# Substitutions in a minibinder against a carboxymuconolactone decarboxylase-like protein

The target was a carboxymuconolactone decarboxylase-like domain-containing protein from Bacillales.

Target sequence: MNQCLQAIRDYKESVGVFQQMSPEFTQAYNEFTGVSFAEGSLSQKEKQLIALGVSLASQDEYCILYHTMEALHKGATEQEIYEALQVTAALRGGAAFSQLSLVRRALAVFKDQMQ

Starting binder sequence: SDKARDRMAAKVAKLMREAGLDDAADLLEKRMEEFKKDPDHEKMWDLYETLAEAIEDALEAAEGDEDAEAGLEEAQDALDNLFFYIFFNMFVNQ

All structures and effects on binding described here were computed, not measured.

## Phe84Val

Phe84, on binder helix 4, lay against target Cys4, Ile8, Leu65, Arg105, Ala106, Val109 and Phe110. Replacing it with valine was predicted to strengthen binding greatly, and this variant became the best design so far.

Val84 touched target Leu5, Leu65, Arg105 and Val109, while binder Arg7 gained hydrogen bonds to the target backbone at Gln113 and Gln115. Although the ring had reached more of this largely hydrophobic patch, it may have been too bulky to let the binder settle.

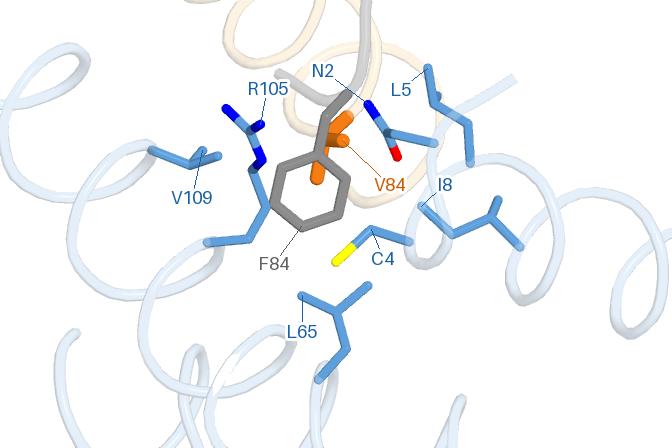
Phe84Val, with the old side chain gray, the new one orange, and target residues including Leu5, Leu65 and Val109 blue. Throughout, dashed lines are the polar contacts of just the one model drawn; some don't hold up in repeat predictions, and the text doesn't count them.

## Met8Arg

Met8, on binder helix 1, rested against target Asp112 and Gln113. With arginine there, predicted affinity was much lower.

Arg8 formed a hydrogen bond to target Gln113, but binder Arg7 lost its bond to that residue's backbone, and binder Lys11 lost its salt bridge to target Asp112. Another positive charge may have disturbed these basic neighbours.

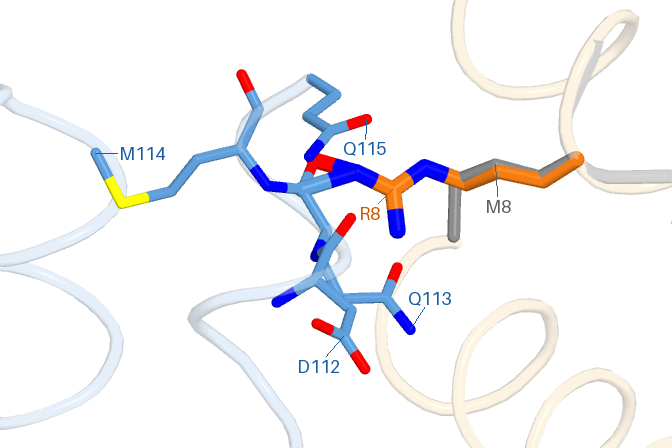
Met8Arg near target Asp112 and Gln113, with the old binder overlaid on the new pose.

## Tyr85Gln

Glutamine replaced Tyr85, which contacted target Val109 and Gln113 from binder helix 4. The variant underperformed badly in silico.

It could not be placed reliably on the target, so its contacts offered no explanation.

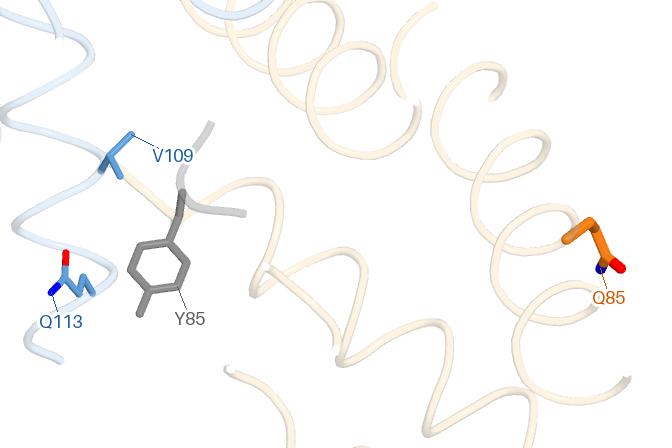
Tyr85Gln beside target Val109 and Gln113, with the variant overlaid on the earlier design's pose.

## Met16Phe and Val84Ile

Met16, on binder helix 1, had no consistent target contact, whereas Val84 met target Leu5, Leu65, Arg105 and Val109. Changing them to phenylalanine and isoleucine left predicted affinity about the same, and neither substitution was kept.

Phe16 likewise found no steady partner. Ile84 reached target Cys4 and Ile8 but left Leu65, suggesting that the patch had room for a slightly larger aliphatic group.

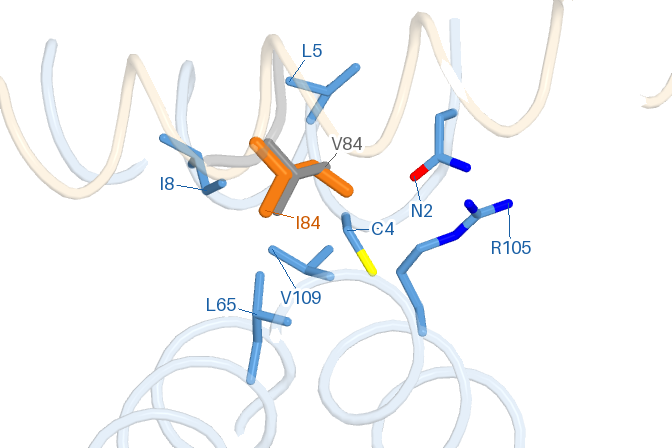
Val84Ile among target Cys4, Leu5, Ile8, Leu65, Arg105 and Val109.

## Ala4Gln

Ala4, on binder helix 1, sat against target Gln113. The glutamine variant was predicted to bind far more weakly.

Gln4 only grazed target Val109 and Asp112, and binder Phe87 lost contact with target Ile8. A long polar side chain may have been a poor substitute for close nonpolar packing against target Gln113.

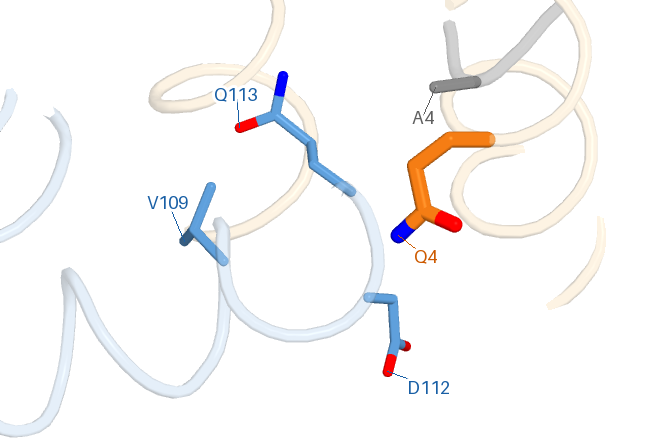
Ala4Gln with target Val109, Asp112 and Gln113.

## Tyr85Asn

Binder Tyr85, lying against target Val109 and Gln113, became asparagine. Predicted binding was essentially unchanged, and tyrosine stayed.

Asn85 gave up target Val109 but still touched Gln113 and formed a hydrogen bond to it, which may have offset the lost packing. Loss of the ring alone therefore could not explain the glutamine result.

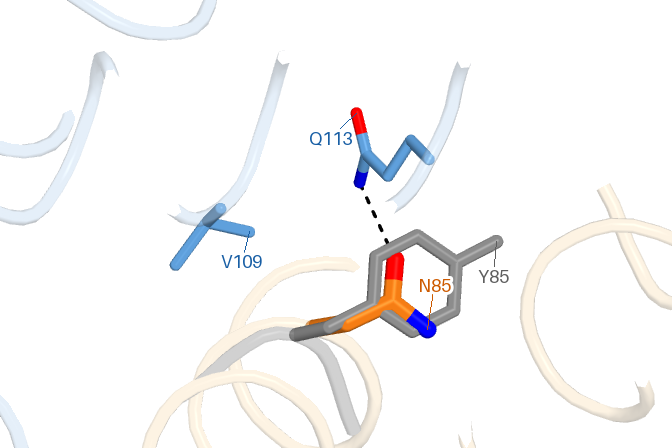
Tyr85Asn next to target Val109 and Gln113.

## Asn81Leu and Asn93Gln

Asn81, on binder helix 4, hydrogen-bonded to target Arg105 and Asp112 and touched Ala108 and Val109. Asn93, in a binder loop, had no regular partner. Substituting leucine and glutamine, respectively, was predicted to impair binding severely.

The binder shifted, putting Leu81 against target Leu65, Met69, Val109 and Phe110, and its own N-terminus at target His73. Gln93 made only glancing contacts. Exchanging a polar anchor for a hydrophobic group may have encouraged the shift, though neither substitution was tested alone.

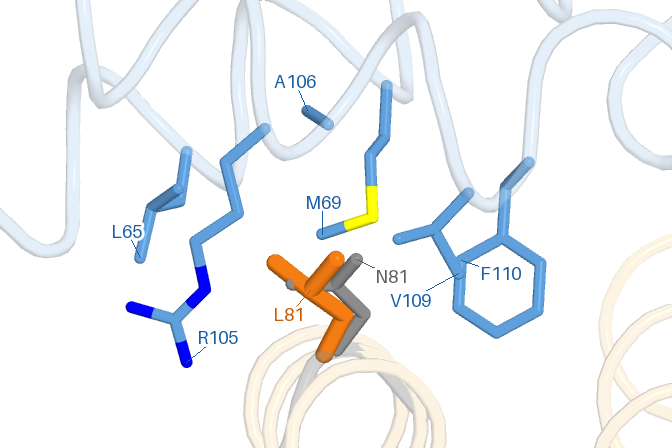
Asn81Leu with target Leu65, Met69, Arg105, Val109 and Phe110, the old binder superimposed on the new pose.

## His41Glu and Phe88Met

His41, on binder helix 3, scarcely reached target Lys12, and Phe88, on helix 4, contacted target Tyr66 and Met69. The variant with Glu41 and Met88 was predicted to bind more tightly and became the best design so far.

Glu41 formed a salt bridge with target Lys12. Met88 lay among target Ile8, Tyr62, Leu65, Tyr66, Met69 and Phe110, and binder Val84 gained target Ile8 and Phe110, although binder Arg7 lost its bonds to the target backbone. Charge pairing, a flexible chain adapting to the hydrophobic pocket, or both could account for the gain.

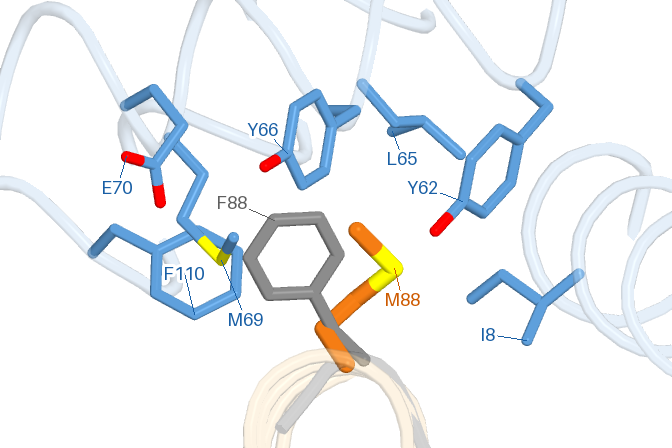
Phe88Met among target Ile8, Tyr62, Leu65, Tyr66, Met69 and Phe110.

## Met8Ser and Trp45Met

Binder Met8 now only brushed target Val109 and Gln113, while Trp45, on binder helix 3, covered target Met1, Leu5 and Arg9. Serine at position 8 with methionine at 45 was predicted to weaken binding sharply.

Ser8 made no lasting contact, Met45 hardly reached target Met1, and binder Phe87 lost its backbone hydrogen bond to target Lys12. Removing the broad indole surface was a plausible cause, but the serine may have contributed.

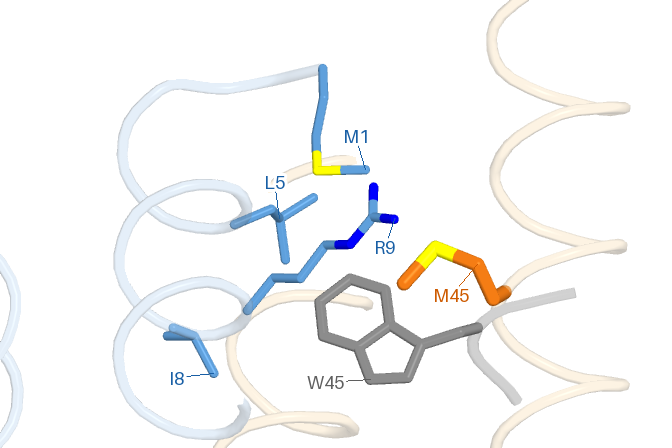
Trp45Met facing target Met1, Leu5, Ile8 and Arg9.

## Asp80Met

Asp80, on binder helix 4, hydrogen-bonded to target Asn2 and also touched Leu5. Predicted affinity was lower with methionine in its place.

Met80 leaned on target Asn2 and Arg105 without that bond, and the backbone hydrogen bond between binder Asp77 and target Arg105 disappeared. This polar spot seemed better served by a short hydrogen-bond acceptor.

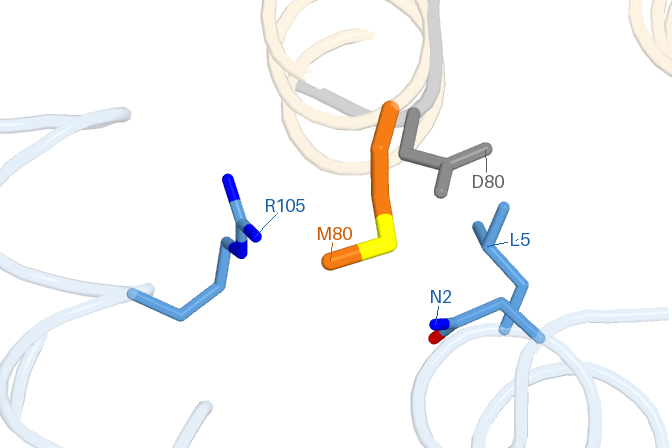
Asp80Met with target Asn2, Leu5 and Arg105.

## Met88Val and Val92Met

On binder helix 4, Met88 filled the pocket around target Tyr62, Leu65 and Tyr66, while Val92 just skimmed Tyr66. Swapping the two residue types gave a variant predicted to bind much more weakly.

Val88 retained only target Ile8, Met69 and Phe110, and Met92 gained packing against target Tyr66 and Met69. Valine was probably too short for the pocket, with contact one turn away failing to compensate, although the two effects were not separated.

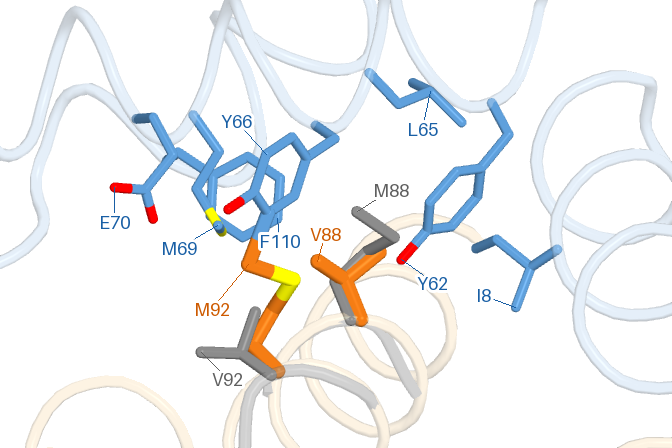
Met88Val and Val92Met near target Ile8, Tyr62, Leu65, Tyr66, Met69 and Phe110.

## Asp77Ala and Asn81His

Both residues engaged target Arg105 from binder helix 4: Asp77 through a salt bridge and a backbone hydrogen bond, Asn81 through a hydrogen bond. With alanine at 77 and histidine at 81, the variant underperformed in silico.

His81 bonded to target Arg105 and Asp112 and touched Ala108 and Val109, but Ala77 had no stable contact. The missing charge pair was a likely cost, though histidine could not be cleared of a share.

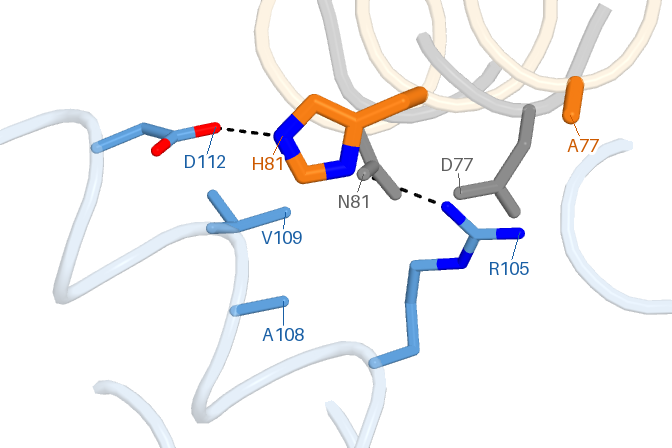
Asp77Ala and Asn81His beside target Arg105, Ala108, Val109 and Asp112.

## Tyr85Glu

In the best design so far, binder Tyr85 contacted target Val109 and Phe110. Glutamate there performed about equally in silico and was not adopted.

Like asparagine, Glu85 hydrogen-bonded to target Gln113. Binder Arg7 regained its bond to that residue's backbone, while binder Val84 and Met88 lost target Phe110. Polar gains apparently balanced hydrophobic losses.

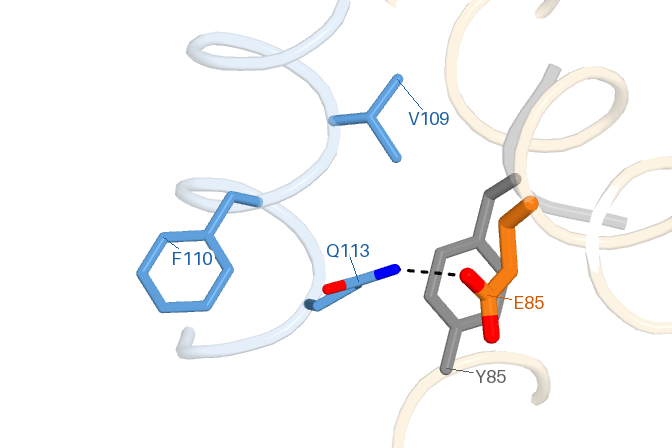
Tyr85Glu with target Val109, Phe110 and Gln113.

## Arg7Asn and Asn81Met

Arg7, on binder helix 1, hydrogen-bonded to target Gln113, and binder Asn81 bonded to target Arg105 while touching Val109. Introducing Asn7 and Met81 was predicted to impair binding.

Asn7 no longer held the target. Met81 touched target Ala108 and Val109 but made no bond to Arg105. Either missing hydrogen bond might explain the decline.

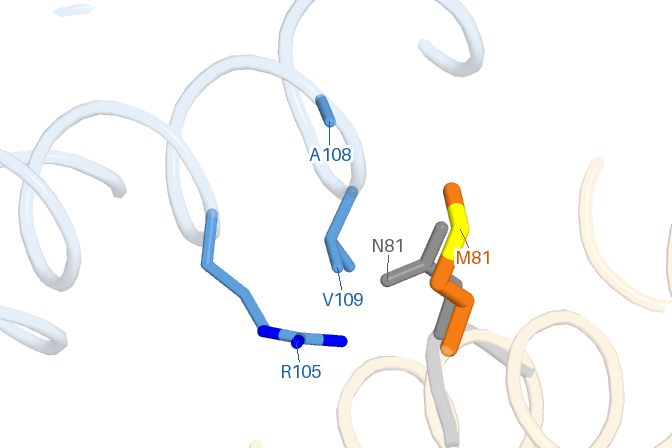
Asn81Met alongside target Arg105, Ala108 and Val109.

## Glu41Trp and Trp45Tyr

On binder helix 3, Glu41 paired with target Lys12, and Trp45 lay over target Met1, Leu5 and Arg9. The variant with tryptophan at 41 and tyrosine at 45 had lower predicted affinity.

Trp41 touched target Lys12 but could not pair with its charge. Tyr45 kept target Met1 and hydrogen-bonded to Arg9, yet lost Leu5, and binder Glu49 lost its salt bridge to target Arg9. The new bond probably could not repay the combined losses.

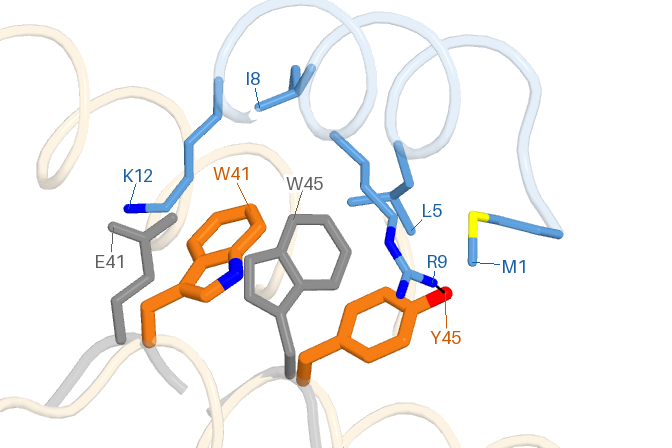
Glu41Trp and Trp45Tyr opposite target Met1, Leu5, Arg9 and Lys12.

## Phe83Tyr and Met88Ile

Phe83, on binder helix 4, made marginal contact with target Leu5, and Met88 occupied the pocket that included target Met69. Changing them to tyrosine and isoleucine was predicted to weaken binding.

Tyr83 settled against target Leu5, but binder Phe87 lost that contact. Ile88 kept the pocket contacts except target Met69. As with valine, a shorter, β-branched chain may have fitted less well than methionine, though the tyrosine could also have been responsible.

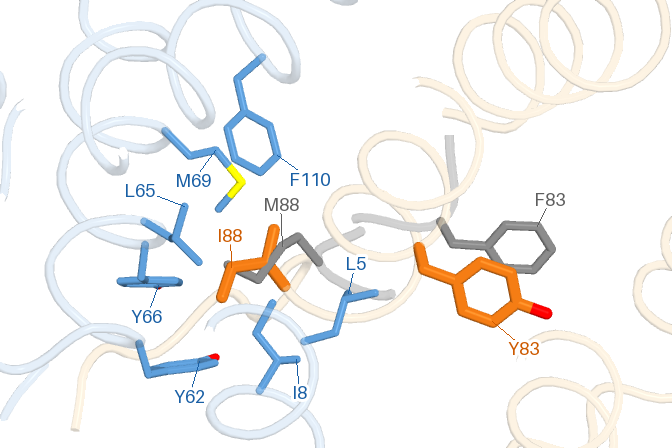
Phe83Tyr and Met88Ile with target Leu5, Ile8, Tyr62, Leu65, Tyr66, Met69 and Phe110.

## Val84Ile and Phe91Trp

On binder helix 4, Val84 touched target Leu5, Ile8, Val109 and Phe110, and Phe91 touched target Tyr11 and Lys12. The variant carrying Ile84 and Trp91 outperformed the best design so far in silico, and both substitutions were carried forward.

Ile84 added target Cys4 and Arg105, while Trp91 lay against target Lys12 and Val15. The larger side chains may have filled the interface better. Isoleucine had brought no gain earlier, but with a different partner substitution and background, so credit could not be assigned.

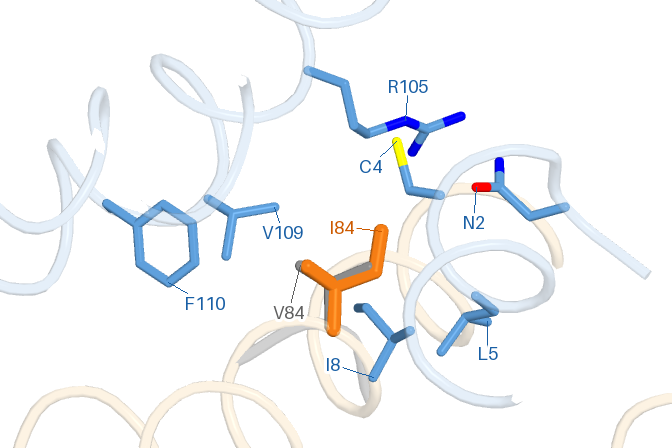
Val84Ile amid target Cys4, Leu5, Ile8, Arg105, Val109 and Phe110.

## Tyr85Phe and Trp91Pro

Binder Tyr85 contacted target Val109, Phe110 and Gln113, and binder Trp91 contacted target Lys12 and Val15. With phenylalanine and proline in their places, predicted affinity hardly moved, and the pair was not retained.

Phe85 preserved the tyrosine's contacts, suggesting that the hydroxyl was dispensable. Pro91 only grazed target Lys12, but binder Met90 gained a backbone hydrogen bond to that lysine and binder Val92 reached target Val15, perhaps compensating for the lost indole.

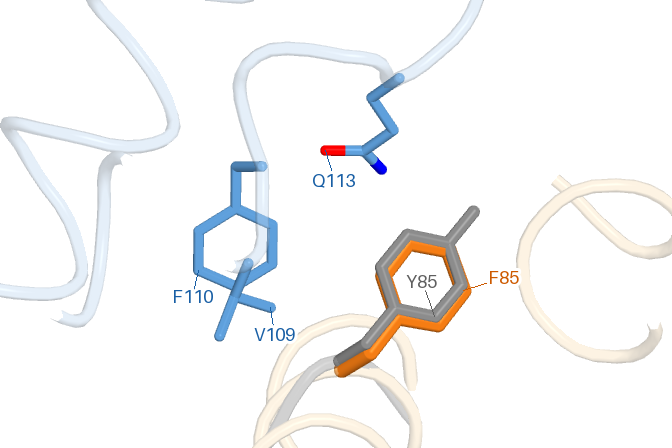
Tyr85Phe against target Val109, Phe110 and Gln113.

## Ala4Ile

Binder Ala4, still resting on target Gln113, became isoleucine. The substitution was predicted to leave binding about the same, so alanine remained.

Ile4 touched the same target residue. Its tolerance suggested that glutamine's polarity or length, more than added bulk, had been the difficulty here.

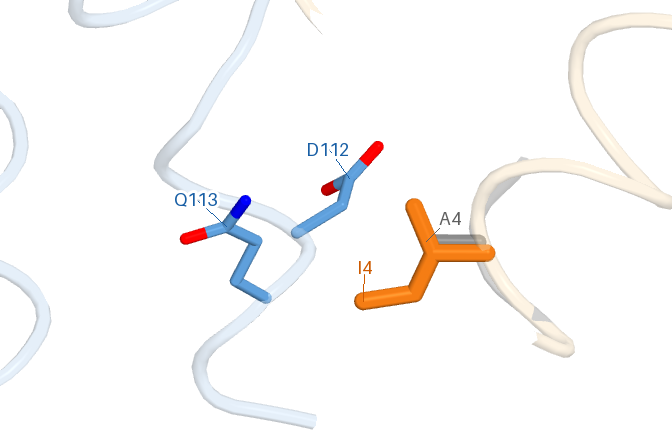
Ala4Ile near target Asp112 and Gln113.

## The overall best design and what the target favors

The best design carried His41Glu, Phe84Ile, Phe88Met and Phe91Trp. It was predicted to bind far more tightly than the start, with a confidently modelled interface.

Final binder sequence: SDKARDRMAAKVAKLMREAGLDDAADLLEKRMEEFKKDPDEEKMWDLYETLAEAIEDALEAAEGDEDAEAGLEEAQDALDNLFIYIFMNMWVNQ

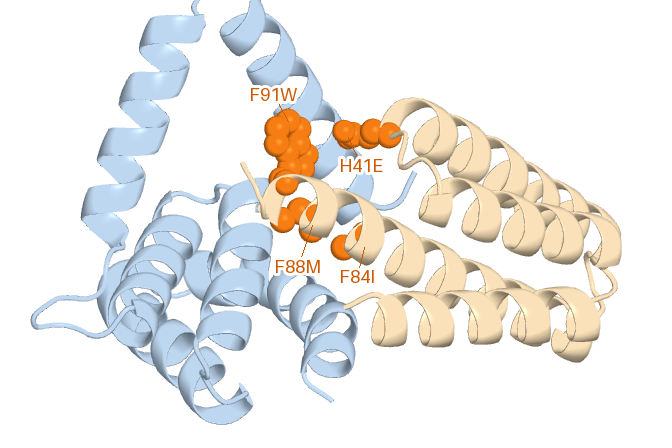
The final complex, with the target pale blue, the binder pale orange and side chains that differ from the start as orange spheres.

The predictions favored an interface centred on binder helix 4. Position 84 did best with valine or isoleucine against target Leu5 and Val109, and removing phenylalanine there was the only gain traced to a single substitution. Position 88 favored flexible methionine among target Tyr62, Leu65, Tyr66 and Met69, and position 45 favored tryptophan over target Met1, Leu5 and Arg9, though both preferences rested on paired substitutions.

Around this core, the better-predicted designs matched the target's positive charges: binder Glu41 with Lys12, Glu49 with Arg9, and Asp77 with Arg105. They also kept short polar residues, binder Asp80 near target Asn2 and binder Asn81 at target Arg105. Binder positions 85 and 91 were more permissive, and neither strictly required a ring.

The predictions argued against glutamine at binder positions 4 and 85, arginine at 8 and methionine at 80. With less certainty, they also disfavored β-branched residues at 88, hydrophobic residues at 81, and giving up the salt bridges that flank the core.